Researcher: The target is a putative pre-16S rRNA nuclease from Actinomycetota: MRVLGLDIGSVRVGVAISDPSGSVAVPRTVLDAKRLFDDPSELKAIVEDEGVGLLVVGLPVTMAGEEGPQADRARSAGDALGAALGVPVEYFDERLTSAEASAAMRSGGVKTRDQRGRIDAAAAALMLQAYLDSRKARRSDGK

The starting nanobody, numbered sequentially, is: EVQLVESGGGLVQAGGSLRLSCVASGITIGDSAMAWYRQPPGNERDWVATIAKQFILYADSVKGRFTVSRDNAKNTLYLQMNSLEPEDTATYYCWDSTNRIWGQGTLVTVSS

Backbone model:
């Protein structure tokens, strides 16, 4: 089953998707946040066409682990989208990807709309990959 | 304990209106994403509308005809249904995302 990862910003939503086995994340696209929440049909089409069975939404918590306004918005958005898409939702603490996401964002600088979209989709993929790796470790964890 | 109780269903002629209510207890509804779903006779439960702290979304089939709202002072979620069509006939359910619980449902029948 494929897993879809969302990095929900105020302006743009980075979208990543896993392979069918749910092991490897790749960037998929970037969506306009206002248009998405006005009409989720583009995201719904991706979910249907790719056979997505799980939505993972990044939580932008503080470095202390506290959920502020950005995390509240991400939960509110994720719950709303999961209901609309008919797909279960999990939330993933973005601190677990922060170093990798920071490196990806700094490497090219943001110059154009196309570059910003690629950075947002790449950040979603790093978050989703961290989630998939974490899930694999939990499933294979021995005593 | 969290409970959701729907009311306001009934029989209405096509083109008519109804307002559904969902009274919540055991939670403060302003903190949760809440939704309306419906289950037409003999069919699966379909999403209708969601109200979250910062977002309101509608299924295409009800957009422009239905309005979801809530009154935090009464701890109540509403669904205003206008221009009802026979295809809107279903049992309507209230759903709370935080506790993942359903209400008992209220039946809406739209006659042609």
């Amino acid at each position: 089953m494929r897993v879809l990862g969302l990095d929900i910003g105020s302006v743009r939503v980075g979208v990543a998707i896993s392979d069918p086995s749910g092991s490897v994340a790749v960037p998929r696209t970037v969506l306009d946040a206002k248009r998405l929440f006005d009409d989720p049909s583009e995201l719904k089409a991706i979910v249907e066409d790719e056979g997505v069975g799980l939505l993972v939404v990044g939580l932008p918590v503080t470095m202390a682990g506290e959920e502020g306004p950005q995390a509240d918005r991400a939960r509110s958005a994720g719950d709303a989208l999961g209901a609309a898409l008919g797909v279960p939702v999990e939330y993933f603490d973005e601190r677990l990807t922060s170093a990798e996401a920071s490196a990806a964002m700094r490497s090219g600088g943001v110059k154009t709309r196309d570059q910003r979209g690629r950075i947002d989709a790449a950040a979603a993929a790093l978050m989703l990959q961290a989630y998939l790796d974490s899930r694999k470790a939990r499933r294979s964890d021995g005593k | 304990e969290v409970q959701l109780v729907e009311s306001g269903g009934g029989l209405v002629q096509a083109g008519g209106s109804l307002r559904l209510s969902c009274v919540a207890s055991g939670i403060t509804i302003g903190d949760s994403a809440m939704a309306w779903y419906r289950q037409p006779p003999g069919n699966e439960r379909d999403w209708v509308a969601t109200i979250a702290k910062q977002f309101i979304l509608y299924a295409d089939s009800v957009k422009g005809r239905f309005t979801v709202s809530r009154d935090n002072a009464k701890n109540t979620l509403y669904l205003q249904m206008n221009s009802l069509e026979p295809e809107d006939t279903a049992t309507y359910y209230c759903w709370d995302s935080t506790n993942r619980i359903w209400g008992q449902g209220t039946l809406v029948t739209v006659s042609s």

Modeller: All structures and binding effects here are predicted, not measured.

Researcher: Binder F55 in CDR2 rests against target F37, R73, S76 and A77, while S97 in CDR3 hydrogen-bonds to target D79. Is binding diminished with F55Y and S97T?

Modeller: No, predicted binding is about the same, and the parent sequence stays. Binder Y55 loses target R73, T97 loses the hydrogen bond, and framework W47 loses target A83. These contacts may be dispensable.

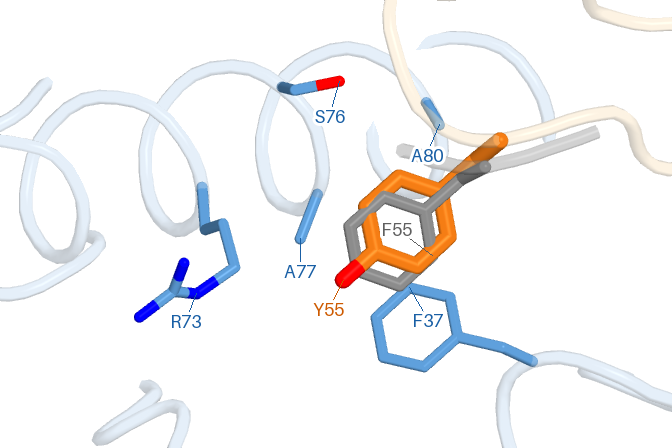
Binder F55Y beside target F37, R73, S76 and A77, with the old side chain gray, the new orange and the target blue. In every panel, a dashed line is a polar contact in that particular model; only those that persist from model to model count as bonds in the text.

Researcher: Binder A52 in CDR2 grazes target S76. Would you classify binding with A52G as increased, decreased or unchanged?

Modeller: Sharply decreased in the prediction, with no reliable bound arrangement. Glycine may make the loop too flexible.

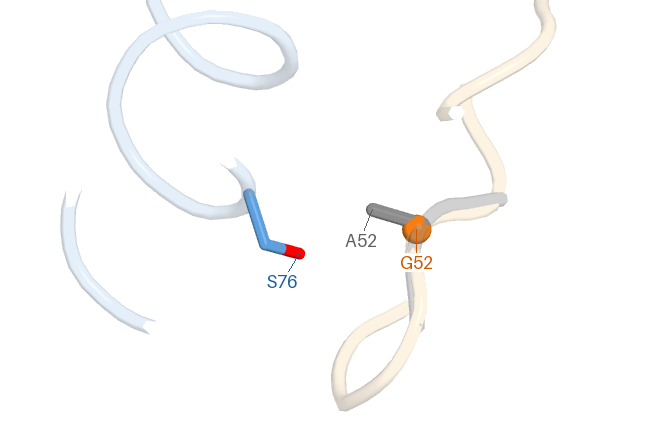
Binder A52G overlaid on the parent pose near target S76.

Researcher: Binder A33 in CDR1 contacts target D79, F55 lies against target F37 and the S76 helix, and R100 in CDR3 brushes target V89. Are A33S, F55H and R100P together neutral?

Modeller: No, they are predicted to be very detrimental. No convincing complex emerges. Proline could distort CDR3, but the three effects cannot be separated.

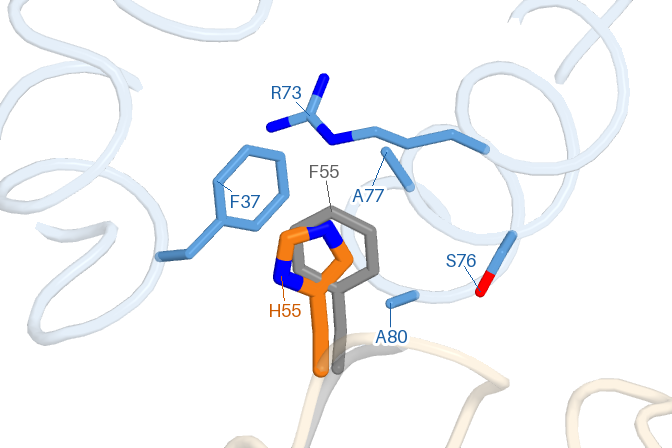
Binder F55H overlaid on the parent pose near target F37, R73, S76 and A77.

Researcher: Binder A52 only skims target S76, and T98 in CDR3 has no steady partner. Could you help me understand how A52S with T98K affects recognition?

Modeller: Predicted recognition improves, and this design becomes the parent sequence. Binder S52 hydrogen-bonds to the side chain and backbone of target S76 and nestles against target A80. Binder K98 makes no lasting contact, and W47 loses target A83. The small hydroxyl plausibly anchors the loop, though its effect is not isolated.

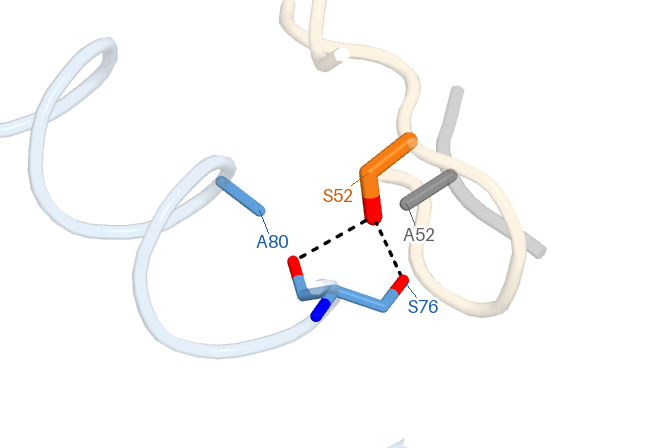
Binder A52S beside target S76 and A80.

Researcher: Binder S52 now holds target S76, A33 meets target D79, and I56 in CDR2 grazes target F37. How would you describe the impact of A33G, S52R and I56L?

Modeller: Strongly negative, the prediction suggests, with no dependable placement. Arginine probably cannot fit where serine sits, although the other replacements may contribute.

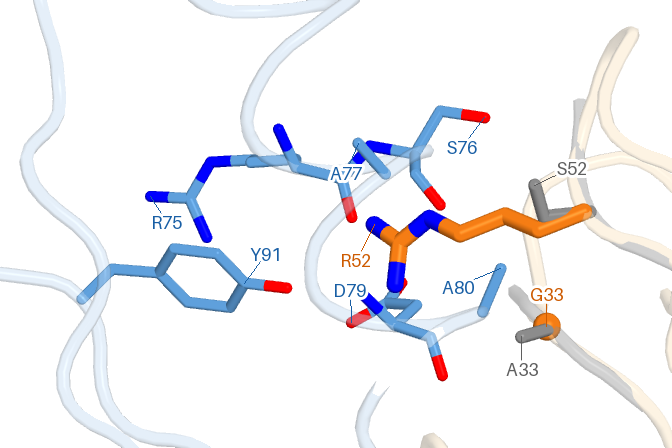
Binder S52R and A33G overlaid on the parent pose near target S76, D79 and A80.

Researcher: Binder K53 in CDR2 hydrogen-bonds through its backbone to target S76. Is binding diminished with K53H?

Modeller: Yes, predicted binding is greatly diminished, and the pose is uncertain. Histidine could keep a backbone bond, so that contact does not explain the loss. Lysine's charge or reach may matter near target D72.

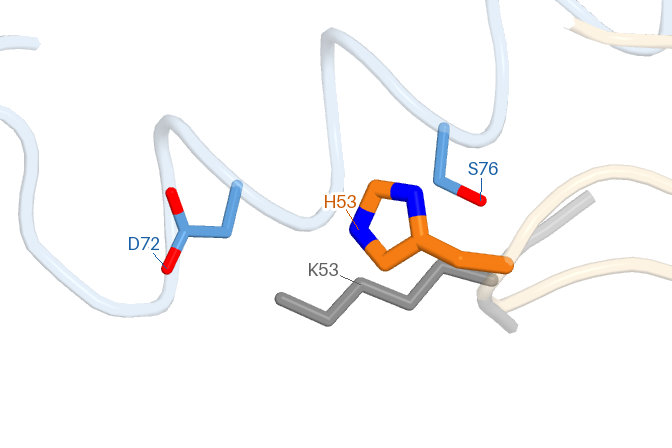
Binder K53H beside target D72 and S76.

Researcher: Binder Q54 in CDR2 leans on target R73 and S76, and, like binder K53, bonds to the latter through its backbone. How would you classify binding with K53H plus Q54Y?

Modeller: Much decreased, as modelled, without a trustworthy pose. K53H alone already does this, so the design says little about tyrosine.

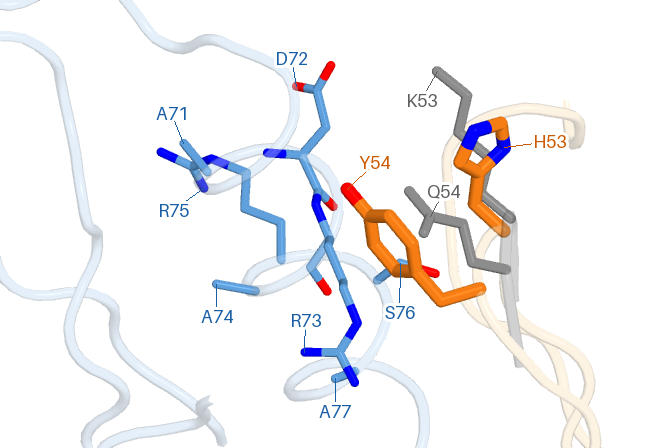
Binder Q54Y and K53H overlaid on the parent pose near target D72, R73 and S76.

Researcher: Binder A33 touches target D79, Q54 touches target R73 and S76, and R100 now touches target P88. Is combining A33Y, Q54L and R100I neutral?

Modeller: No, it is computed to be highly detrimental, leaving no credible complex. Tyrosine at binder position 33 might crowd the target helix, but any of the three could be responsible.

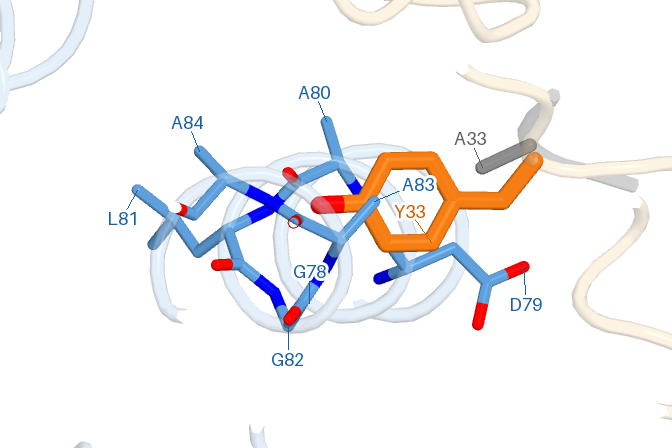
Binder A33Y overlaid on the parent pose near target D79, A80 and A83.

Researcher: With binder Q54 against target R73 and S76, I wonder how Q54E alone affects recognition.

Modeller: Predicted recognition suffers badly, and the binder finds no settled position. Although target R73 is positive, glutamate may be repelled by neighbouring target D72.

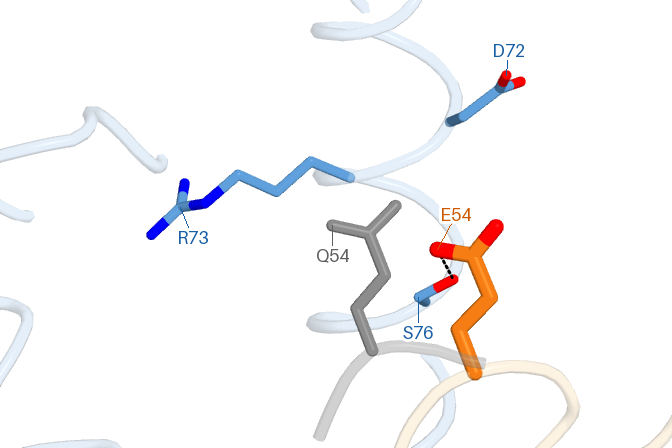
Binder Q54E beside target D72, R73 and S76.

Researcher: Binder T50 in CDR2 sits against target A80 and A83. How would you describe the impact of T50L?

Modeller: Very negative, by prediction, with no well-defined complex. Those alanines present a flat helix face, and the longer leucine probably prevents a close approach.

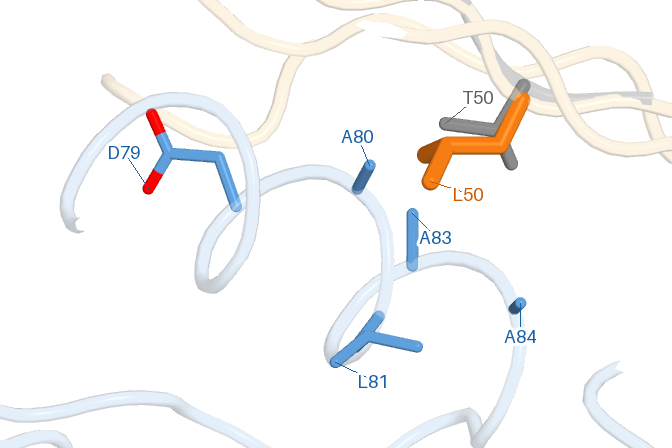
Binder T50L overlaid on the parent pose near target A80 and A83.

Researcher: Binder Q54 contacts target R73 and S76, while T28 in CDR1 and S97 in CDR3 currently lack steady partners. Is binding diminished with T28I, Q54Y and S97N?

Modeller: No, predicted binding is greatly enhanced, and all three enter the parent sequence. Binder Y54 keeps glutamine's contacts and adds packing and a hydrogen bond with target D72, which also forms a salt bridge with binder K53. Target A83 now meets binder N97 instead of T50, and binder I28 stays unengaged. Tyrosine's broad ring and hydroxyl seem well suited to this polar stretch of helix, though the gain belongs to the combination.

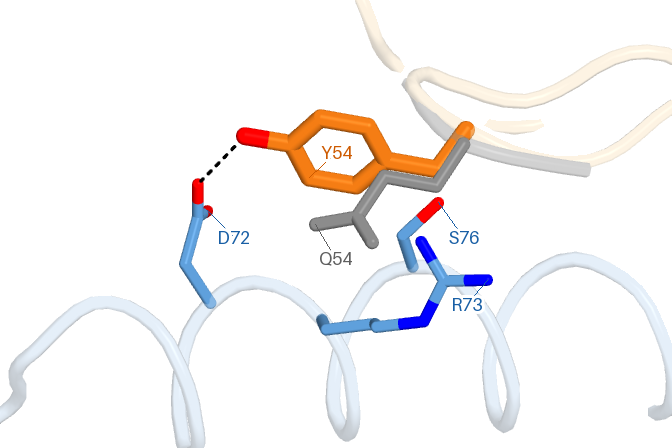
Binder Q54Y beside target D72, R73 and S76.

Researcher: Binder T50 meets target A80, F55 spans target F37 and the S76 helix, and L57 in CDR2 covers target F37 and P40. How would you classify binding with T50R, F55Y and L57S?

Modeller: Steeply decreased in the prediction, with no clear docking. F55Y is tolerated in another design, so crowding by arginine or the loss of leucine's hydrophobic contact is the likelier cause.

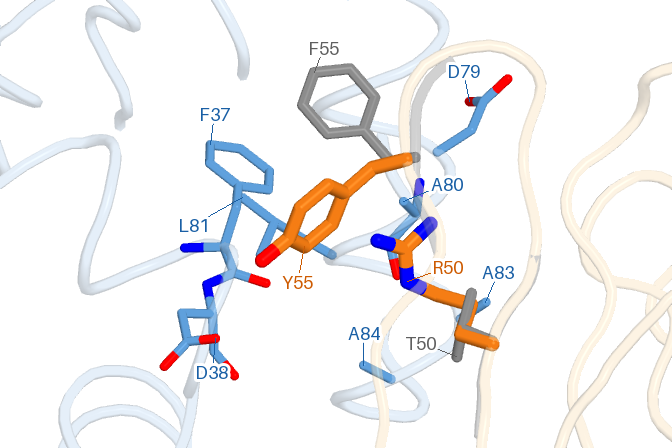
Binder F55Y and T50R overlaid on the parent pose near target F37, A80 and A83.

Researcher: Binder S32 in CDR1 has no consistent target contact. Is S32R neutral?

Modeller: No, it is predicted to be beneficial and joins the parent sequence. Binder R32 only brushes target D79, while binder N97 gains hydrogen bonds to the backbones of target G82 and V87. Charge attraction or a subtle repositioning may explain the gain.

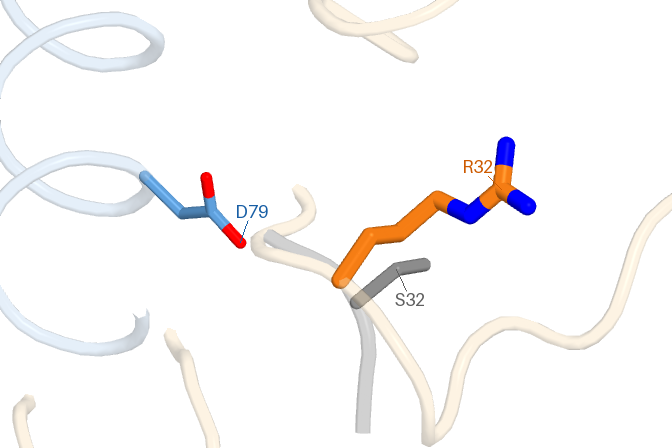
Binder S32R beside target D79.

Researcher: Binder F55 still lies against target F37, R73, S76 and A77. Could you help me understand the effect of F55Q on recognition?

Modeller: Predicted recognition looks essentially the same, so the parent sequence keeps F55. Glutamine still contacts target F37 and A77, and hydrogen-bonds to target S76 and the A77 backbone. Binder S52 gains contact with target A80, and binder K98 forms a salt bridge with target D79. These additions may offset the missing ring.

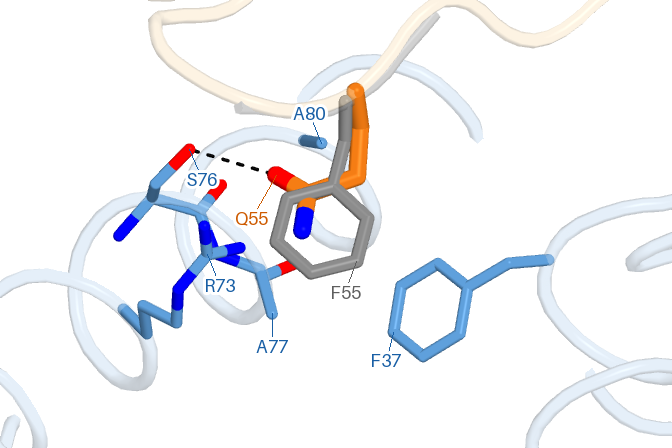
Binder F55Q beside target F37, S76 and A77.

Researcher: Binder T50 rests on target A80, and binder L57 on target F37 and P40. How would you describe the impact of T50Q with L57K?

Modeller: Strongly negative, as computed, with no reliable pose. Glutamine may be too long, and lysine brings charge to a hydrophobic patch. Either could suffice.

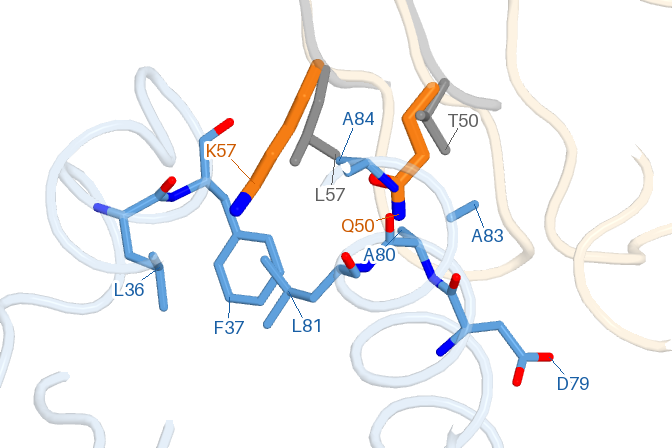
Binder L57K and T50Q overlaid on the parent pose near target F37 and A80.

Researcher: Is binding diminished by L57D alone, which replaces the binder leucine against target F37 and P40?

Modeller: Yes, predicted binding is severely diminished, and no convincing complex forms. Burying a short, charged side chain against those nonpolar rings is probably costly.

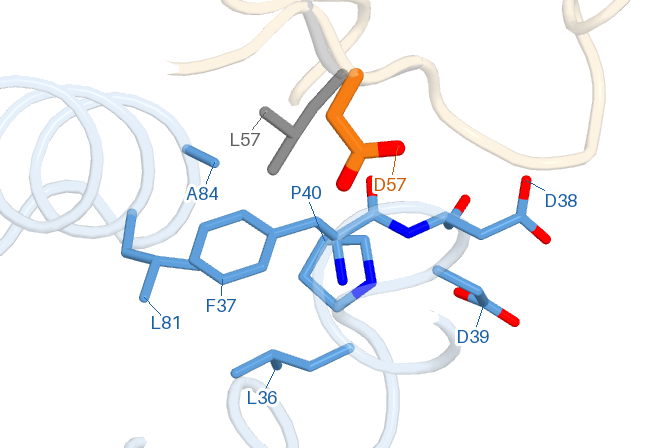
Binder L57D overlaid on the parent pose near target F37 and P40.

Researcher: Which design is best overall?

Modeller: The one carrying T28I, S32R, A52S, Q54Y, S97N and T98K, predicted to bind far better than the start: EVQLVESGGGLVQAGGSLRLSCVASGIIIGDRAMAWYRQPPGNERDWVATISKYFILYADSVKGRFTVSRDNAKNTLYLQMNSLEPEDTATYYCWDNKNRIWGQGTLVTVSS

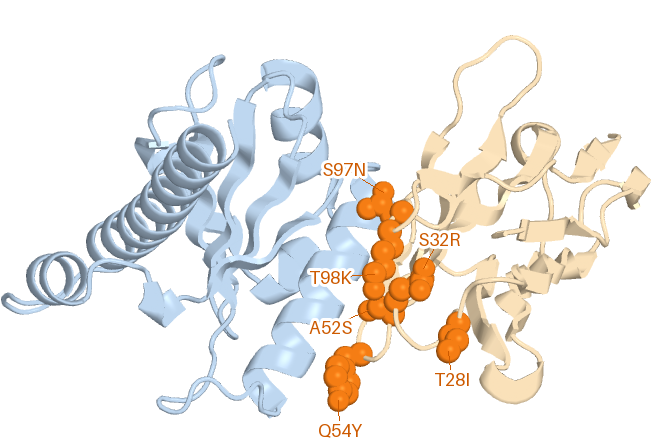
The final complex, with the target pale blue, the binder pale orange and the replaced side chains as orange spheres.

Researcher: What does this target want from a binder?

Modeller: The predictions favor a CDR2 fitted closely to the target helix running from D72 to A84. That means compact threonine at binder position 50, serine at 52 to bond with target S76, and lysine at 53 with tyrosine at 54 to engage target D72. Hydrophobic leucine at binder position 57 suits target F37 and P40, while position 55 accepts an aromatic ring or glutamine.

Around this core, they favor binder R32 and A33 near target D79. Binder N97, R100 and framework Y37 hydrogen-bond to the target backbone around the helix's end, and framework K63 pairs with target D38.

In the binder, they disfavor longer side chains at 50, glycine at 52, histidine at 53 and negative charge at 54 or 57. Bulk at 33 or 52 also looks risky, though that evidence comes only from combined replacements.